Interviewer: What chemical problem does this site pose?

Designer: The target is a DUF2808 domain-containing protein from Synechococcus sp. Its site mixes aromatic, aliphatic and hydroxyl side chains, mostly on strands, with lysines and arginines. A binder has to cover the greasy parts without leaving polar groups buried and unpaired. All structures and outcomes here are computed, and none has been checked by experiment.

Interviewer: The target sequence is: MNVFRYMMIALLSLGLFPQPSFSKNLLPNIQEAYANPNSTGTVFSNYYILINIGHGNIEALSMTIPKKLGVINGISVIDEAGNKVEMSYTIDNYLVRLSFDKPVHQENLKIVLKSVKDSNINARSWFFYLSAKLRGESDFIPFGTARINTYD

The starting nanobody is: QVQLQESGGGLVQAGGSLRLSCAASGGTSDLYGMAWFRQAPGKAREFAAGILLINGFTDYEDSVKGRFTISRDNAKNTMYLQMNSLKPEDTAVYYCAAADDIDQGGMPDSSVYDYWGKGTQVTVSS

A model of the two together, with the target as the first chain:
């Protein structure tokens, strides 16, 4: 390949492309996820997903539910102090949507899946796939995968 | 009964681009996720990119992030892998995979995929 062509390609790359967006700094990120109790022998557990909101103004969250996970008996969102954060939610088949009509001012939120029944007899890893919709945007953007383990 | 057919493989020089397609047919209404795996000669099959069909959630193996983009045409039941800035180490047979359920082992775990295509060769020359 001609060295002259290499130099022209490098110059175009440096001069013509916009700077990277700060979009990943606008999205939430997953800090921690766990079940309590975390034993497969318990009848019901609460599942917790802790997220840092980031710098974006979130309008909604989308979360997929594993098909084989047992019944979820409600969803709440709490702040670091344990106070309830106003939101509405839907569960349709294997898809949860959380909607925040008002701006979220908290830096961290804890999503609580209430009274989840784990019907498996073995230790399991459960995977939840999260996306966020920022206010003024049309699309949900993936931001992370939560892994919740249960143990024998 | 789900059948997967890959296309778009070929020979390309380093720095080039290719777009792979995976057409899904048969009983596809119950599919939960689709993915691209790749296998270089003498190596284990490894995850490259995946997409959930319910909401379009995507994930990528670290070595392809920013270079590969997975997408889906909902109307055509077709998944695409746009591969840019290709490197010789991307040389592999690329397999399309689909699953009814991926909640055990996660998206990168090949064992959770029920349906596999025959693969398409991608060769990146230096």
């Amino acid at each position: 390949m001609n060295v002259f062509r290499y130099m022209m390609i490098a110059l175009l790359s440096l001069g013509l492309f916009p700077q990277p967006s700060f979009s990943k700094n606008l999205l939430p990120n997953i800090q921690e996820a766990y079940a309590n109790p975390n034993s497969t022998g318990t009848v019901f557990s609460n599942y917790y997903i802790l997220i840092n909101i980031g710098h974006g103004n979130i309008e909604a969250l989308s979360m997929t539910i594993p098909k084989k996970l047992g019944v979820i008996n409600g969803i709440s969102v709490i702040d670091e102090a344990g106070n309830k954060v106003e939101m509405s939610y839907t569960i349709d088949n294997y898809l949860v949507r959380l909607s925040f009509d008002k701006p979220v001012h908290q830096e961290n939120l804890k999503i609580v899946l209430k009274s989840v029944k784990d019907s498996n007899i073995n230790a399991r890893s459960w995977f939840f796939y999260l996306s966020a919709k920022l206010r003024g945007e049309s699309d949900f953007i993936p931001f992370g995968t939560a892994r919740i383990n249960t143990y024998d | 009964q789900v059948q997967l057919q890959e296309s778009g493989g070929g020979l390309v020089q380093a720095g080039g681009s290719l777009r792979l397609s995976c057409a899904a047919s048969g009983g596809t209404s119950d599919l939960y996720g689709m993915a691209w795996f790749r296998q270089a000669p003498g190596k284990a099959r490894e995850f490259a990119a995946g997409i959930l069909l319910i909401n379009g959630f995507t994930d990528y193996e670290d070595s392809v992030k920013g270079r590969f983009t997975i997408s889906r045409d909902n109307a055509k039941n077709t998944m695409y892998l746009q591969m840019n800035s290709l490197k010789p180490e991307d040389t592999a047979v690329y397999y399309c995979a689909a699953a009814d359920d991926i909640d055990q082992g996660g998206m990168p775990d090949s064992s959770v995929y029920d349906y596999w295509g025959k693969g398409t060769q991608v060769t990146v020359s230096s």

Numbering is sequential along each chain and follows no antibody scheme. How do they meet?

Designer: The binder's CDR1 lies against the target's Ile65 and Lys67. CDR2 covers a patch that includes the target's Tyr94, Leu95 and Tyr129, while CDR3 reaches its Lys67, Arg124 and Tyr129. Each candidate is made from the best design so far, the incumbent, and compared with it.

Interviewer: How do I54R, F57A and D101G fare?

Designer: That candidate ranks far lower, with no reliable pose. In CDR2, Ile54 had rested on the target's Tyr94 and Leu95, and Phe57 on its Tyr129, Leu130, Pro142 and Gly144. Adding charge and removing a ring probably spoils that hydrophobic cover, while glycine deletes a CDR3 side chain that met the target's Lys67.

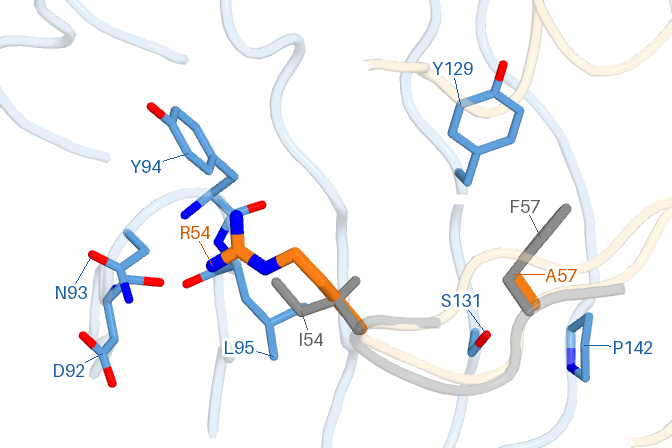
F57A and I54R are laid onto the earlier pose, with old side chains gray, new ones orange, and target residues, including Tyr94, Leu95 and Tyr129, blue. Only one of the repeated predictions is pictured each time, with dashes for its possible hydrogen bonds; only those that persist from model to model count as bonds in the text.

Interviewer: What about Q104N and G105L in CDR3?

Designer: They come out behind in the prediction. Gln104 lay against the target's Arg124, which the shorter asparagine only grazes, and leucine merely brushes the target's Phe127, as glycine did. The binder's Asp101 gains a salt bridge to the target's Lys68, but its Ile54 leaves the target's Leu95.

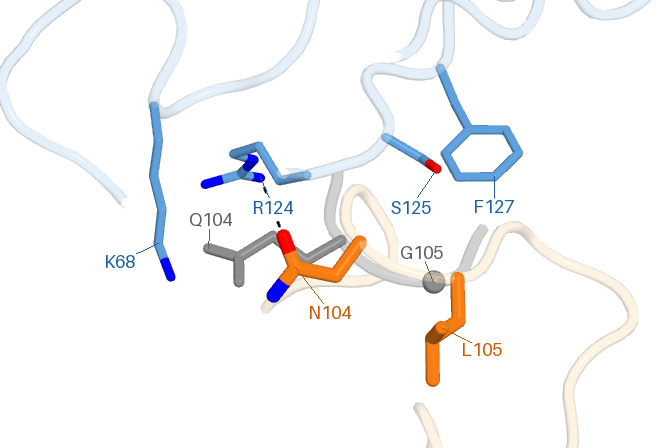
Q104N and G105L appear with target residues Arg124, Ser125 and Phe127.

Interviewer: And Y32S, L52F and N55R?

Designer: The result is expected to be a much weaker binder, and its placement is uncertain. Tyr32 in CDR1 had hydrogen-bonded to the target's Ile65 backbone and leaned on its Lys67, a reach serine lacks. The larger CDR2 residues may also crowd the target's Thr64, Tyr129 and Leu95.

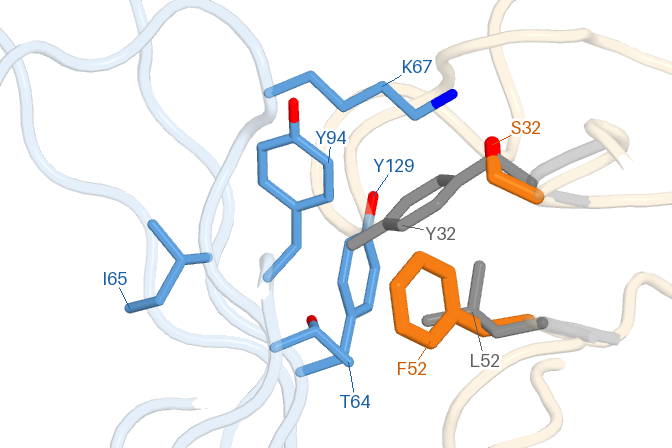
Y32S and L52F are overlaid on the earlier pose near the target's Ile65, Lys67 and Tyr129.

Interviewer: What happens with I54V and D103F?

Designer: Together they are predicted to be very harmful, and no dependable pose emerges. Valine trims a side chain that touched the target's Tyr94 and Leu95. Phenylalanine removes a CDR3 acid lying loosely by the target's Lys68, perhaps losing an attraction. Either could be responsible.

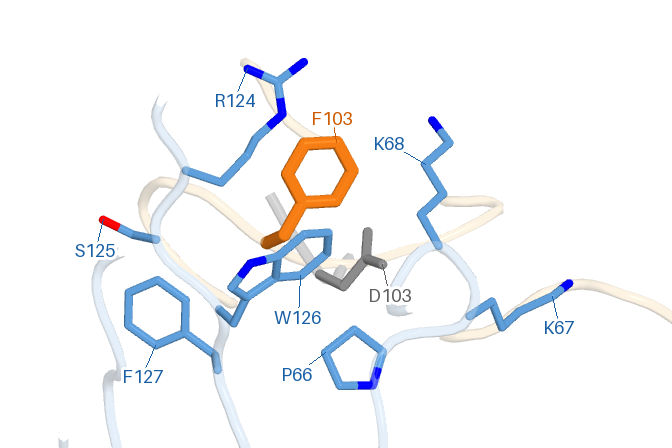
D103F is shown with the target's Lys68, Arg124 and Trp126.

Interviewer: How about L52R with D100W?

Designer: The pair falls far behind in the prediction, without a settled pose. Leu52 sat against the target's Thr64 and Tyr129, where a charge may be hard to bury. Asp100 bonded through its backbone to the target's Lys67, an arrangement that a bulky indole could disturb.

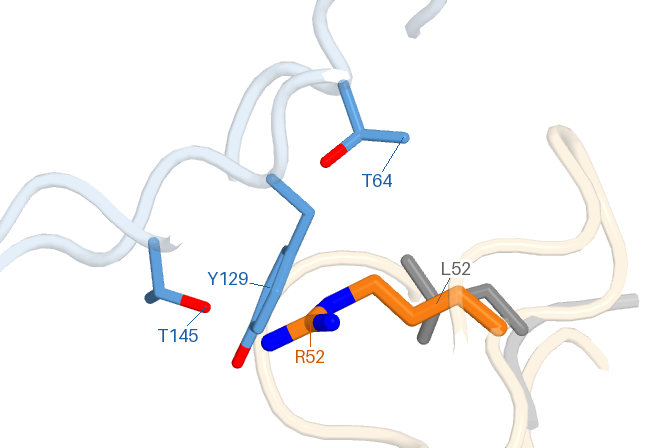
L52R is placed on the earlier pose beside the target's Thr64, Tyr129 and Thr145.

Interviewer: Where do D30G, N55L and G56S land?

Designer: They rank much lower, and the complex is too uncertain to read. Asp30 had a backbone hydrogen bond to the target's Lys67, Asn55 touched the target's Leu95, and Gly56 had no lasting partner. Adding or removing glycine changes which shapes a loop can adopt, which may matter here.

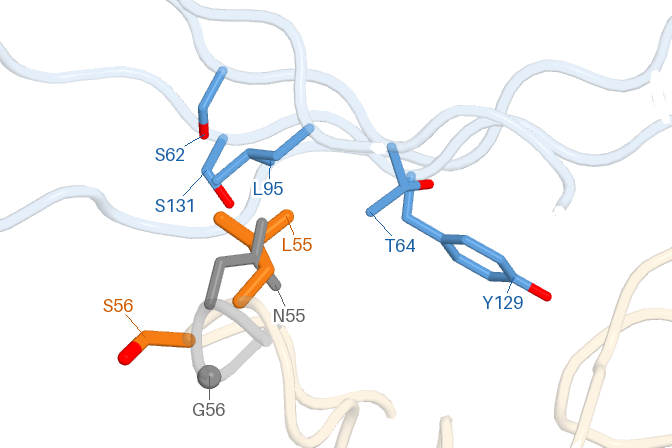
N55L and G56S are drawn with the target's Ser62, Thr64 and Leu95.

Interviewer: What of L52W and D103E?

Designer: Much weaker binding is predicted, with no trustworthy pose. Tryptophan may be too large for leucine's place against the target's Thr64 and Tyr129. Glutamate keeps the charge at 103 but extends it farther, so it cannot be assumed harmless.

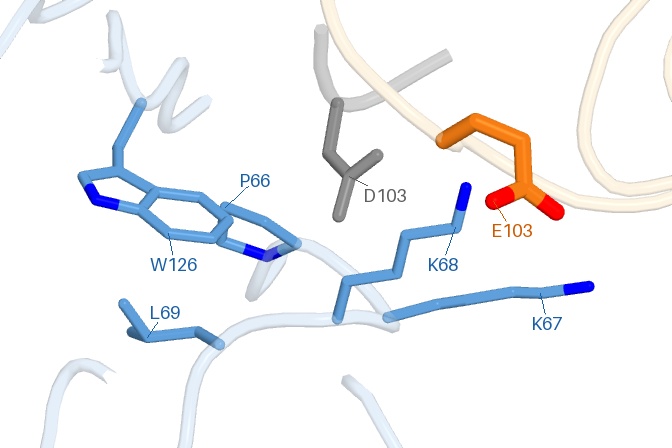
D103E is superimposed on the earlier pose near the target's Lys67, Lys68 and Trp126.

Interviewer: And I54L with G105S?

Designer: This candidate ranks far lower and cannot be placed reliably. Leucine branches differently from the isoleucine that met the target's Tyr94 and Leu95, and serine may restrict CDR3 near the target's Phe127. The old contacts don't explain so large a drop.

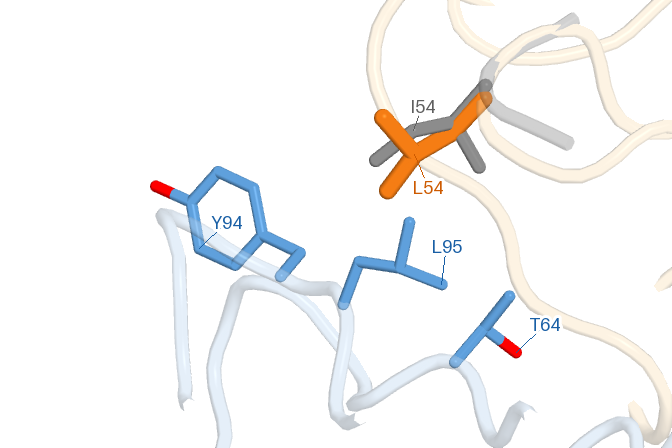
I54L is set on the earlier pose with the target's Thr64, Tyr94 and Leu95.

Interviewer: What do Y32F, D100N and D101W do?

Designer: They are predicted to be very harmful, leaving the pose unresolved. Phenylalanine lacks the hydroxyl for bonding to the target's Ile65 backbone. The other substitutions remove negative charge beside the target's Lys67, plausibly a poor match for that basic loop.

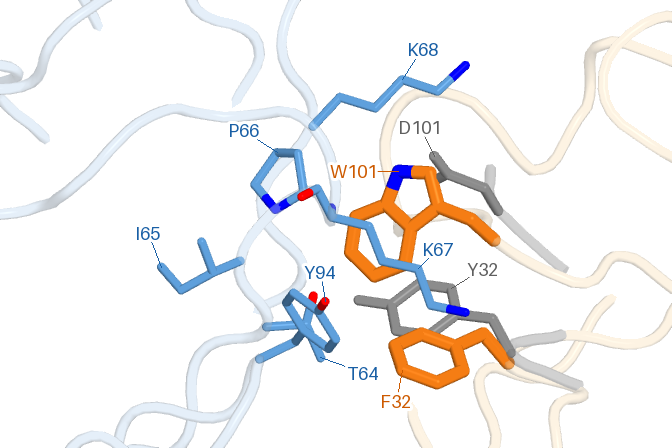
Y32F and D101W are overlaid on the earlier pose by the target's Ile65, Lys67 and Lys68.

Interviewer: How do I54L, D101H and I102T compare?

Designer: They come out behind in the prediction. Leu54 keeps the target's Tyr94 but loses its Leu95, suggesting that branching matters. His101 rests on the target's Lys68, whereas aspartate met its Lys67, and Thr102 loses isoleucine's faint touch on the target's Tyr129. The starting design remains the incumbent.

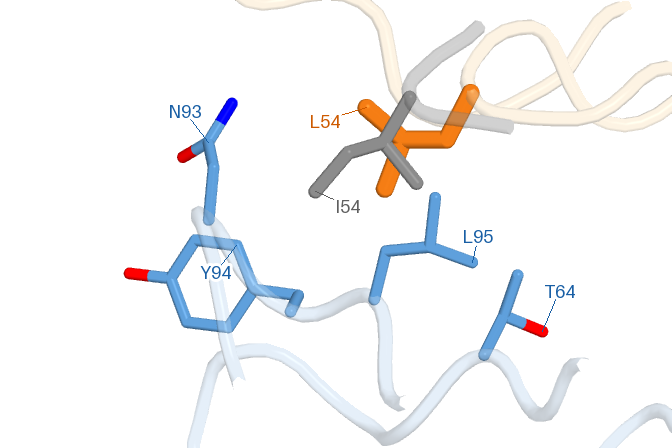
I54L appears among the target's Thr64, Tyr94 and Leu95.

Interviewer: What about N55D, I102T and Q104E?

Designer: This is expected to be a much stronger binder, and it becomes the incumbent. Asp55 keeps the contact with the target's Leu95 and adds hydrogen bonds to its Ser62 and Thr64, whose hydroxyls suit a carboxylate. The binder's Tyr32 also settles against the target's Thr64, Tyr94 and Tyr129. Thr102 only skims that Tyr129, and Glu104 meets the target's Arg124 more loosely than glutamine did. Asp55 looks the likeliest contributor, though its effect isn't isolated.

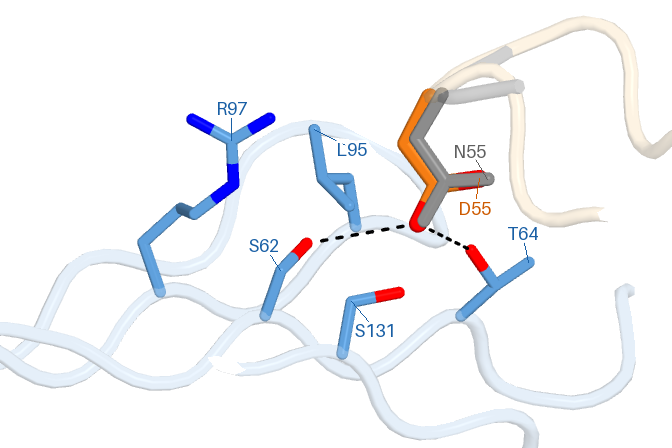
N55D is shown with the target's Ser62, Thr64 and Leu95.

Interviewer: From there, how do D55R and D103L fare?

Designer: They rank far lower, with no credible pose. Arginine cannot accept hydrogen bonds from the target's Ser62 and Thr64 as aspartate can. In the incumbent, Asp103 forms salt bridges with the target's Lys68 and Arg124, which leucine cannot make. Both losses probably count.

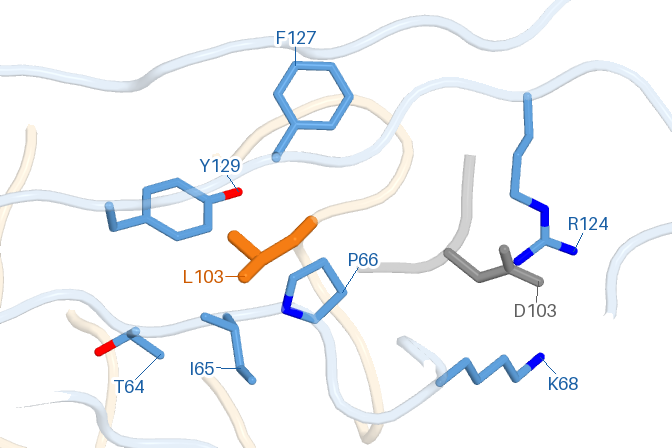
D103L is laid onto the earlier pose near the target's Lys68, Arg124 and Phe127.

Interviewer: And Y32F, D55N and T102V?

Designer: The prediction puts them far behind. Phe32 still touches the target's Lys67 and Tyr94, but loses its Thor64, Tyr129 and the bond to its Ile65 backbone. Asn55 bonds to the target's Ser62 but no longer its Thr64, and the binder's Asp30 releases the target's Lys67. Val102 sits more firmly on the target's Tyr129, and Asp103 finds the backbone of the target's lysine loop, apparently too little compensation.

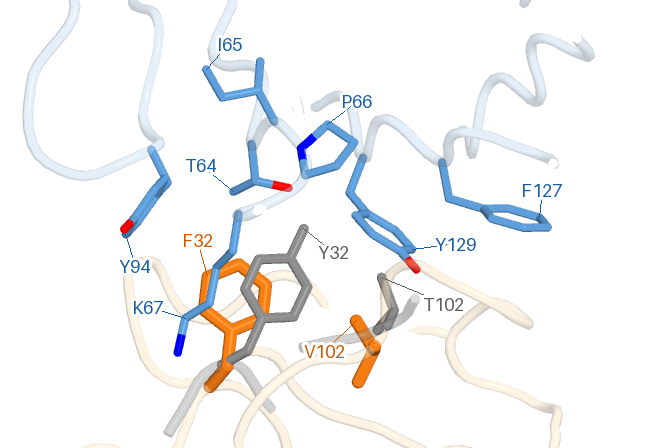
Y32F and T102V are drawn with the target's Ile65, Tyr94 and Tyr129.

Interviewer: What comes of Y32E and D100S?

Designer: The candidate is expected to be a weaker binder. Glu32 forms a salt bridge with the target's Lys67 but gives up tyrosine's other contacts, and Ser100 loses the backbone bond to that lysine. CDR2 also loses its hold on the target's Ser62 and some contact with its Leu95. A charge pair seems unable to replace the ring and hydroxyl, although D100S may share the blame.

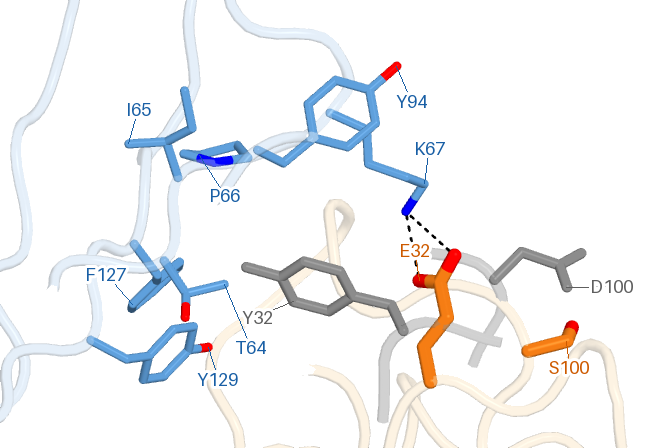
Y32E and D100S appear beside the target's Ile65, Lys67 and Tyr94.

Interviewer: How about Y32V, I54L and D55H?

Designer: They are predicted to be very harmful, and no clear pose results. The replaced residues all touched the target's Thor64. Valine lacks tyrosine's reach, leucine alters the shape against the target's Tyr94 and Leu95, and histidine replaces a compact carboxylate, so the whole patch may fit poorly.

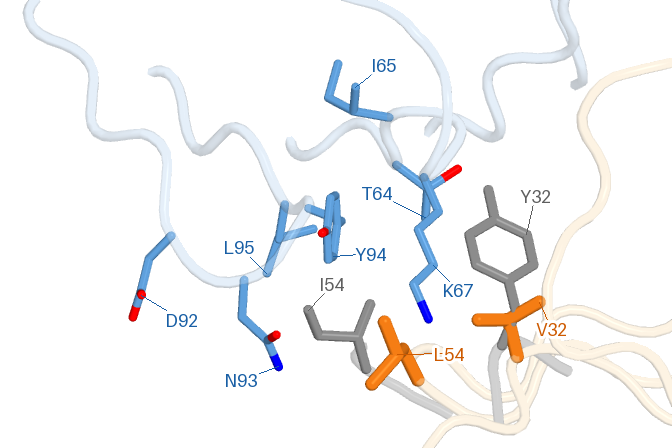
Y32V and I54L are placed on the earlier pose with the target's Thr64, Tyr94 and Leu95.

Interviewer: What happens with G33A and I54V?

Designer: They come out far ahead in the prediction, and both are carried forward. Val54 touches the target's Thr64, Tyr94 and Leu95, as isoleucine did, while Ala33 in CDR1, like glycine, has no stable target contact. The differences appear in CDR3. Glu104 gains a salt bridge to the target's Arg124 and a backbone-to-backbone bond with its Ser125, and Asp103 trades the target's Lys68 for its Trp126. Alanine might stiffen the binder, or valine let it settle differently, but local contacts don't explain the gain. Valine's earlier poor showing may therefore reflect D103F or the different background.

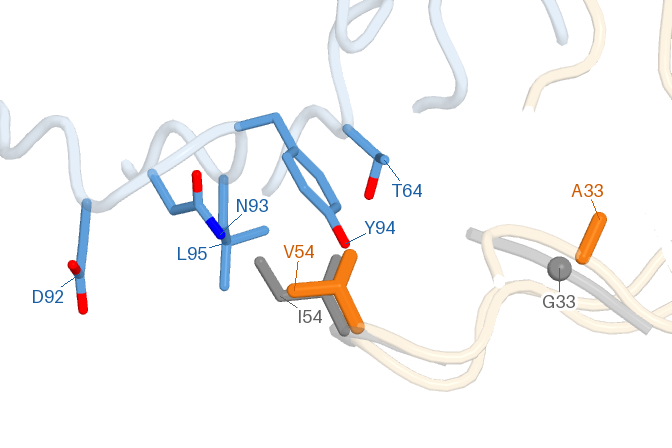
I54V and G33A are shown with the target's Thr64, Tyr94 and Leu95.

Interviewer: Where do Y32L, F57G and D103K land?

Designer: They rank far lower, and the pose moves. Leu32 retains some packing but loses the target's Tyr129 and the bond to its Ile65. Gly57 only grazes the target's Phe140 and Pro142, where the ring had covered a broad surface. Lys103 makes a backbone bond to the target's Tyr129 but leaves its Trp126 and Arg124, plausibly repelled by the arginine. New contacts elsewhere don't appear to compensate.

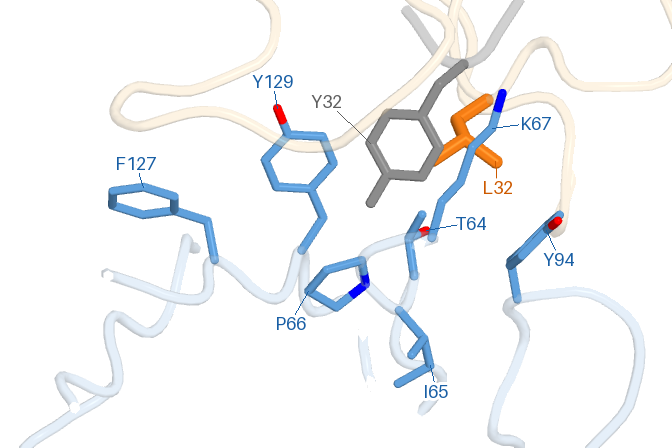
Y32L is drawn with the target's Thr64, Lys67 and Tyr94.

Interviewer: Which design is best overall?

Designer: The one carrying G33A, I54V, N55D, I102T and Q104E. It is expected to be a much stronger binder than the start, and its interface is predicted with confidence. Its sequence is: QVQLQESGGGLVQAGGSLRLSCAASGGTSDLYAMAWFRQAPGKAREFAAGILLVDGFTDYEDSVKGRFTISRDNAKNTMYLQMNSLKPEDTAVYYCAAADDTDEGGMPDSSVYDYWGKGTQVTVSS

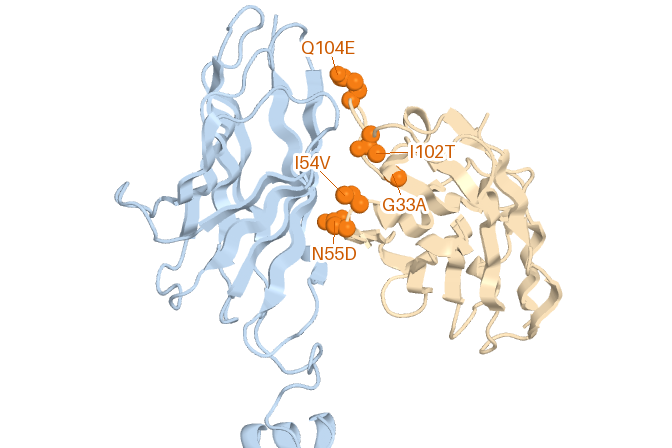
The final complex has the target in pale blue and the binder in pale orange, with side chains that differ from the start as orange spheres.

Interviewer: So what does this target want from a binder?

Designer: The predictions favor a hydrophobic center with well-placed polar partners. Tyrosine at 32 supplies both a ring for packing and a hydroxyl for the target's Ile65 backbone. In CDR2, they favor leucine at 52 against the target's Thr64 and Tyr129, a compact beta-branched residue at 54 against its Tyr94 and Leu95, aspartate at 55 for its Ser62 and Thr64, and phenylalanine at 57 over its Tyr129 and Pro142.

In CDR3 they favor acids, with Asp101 facing the target's Lys68, and Asp103 and Glu104 facing its Arg124. Thr102 and the Met107 backbone hydrogen-bond to the target's Tyr129, while the backbones of Asp30 and Asp100 hold the target's Lys67.

They disfavor stripping the rings at 32 and 57, enlarging 52, leucine at 54, arginine in CDR2, and removing the acids at 55 and 103. Because every candidate combines substitutions, each of these single-position preferences remains an inference.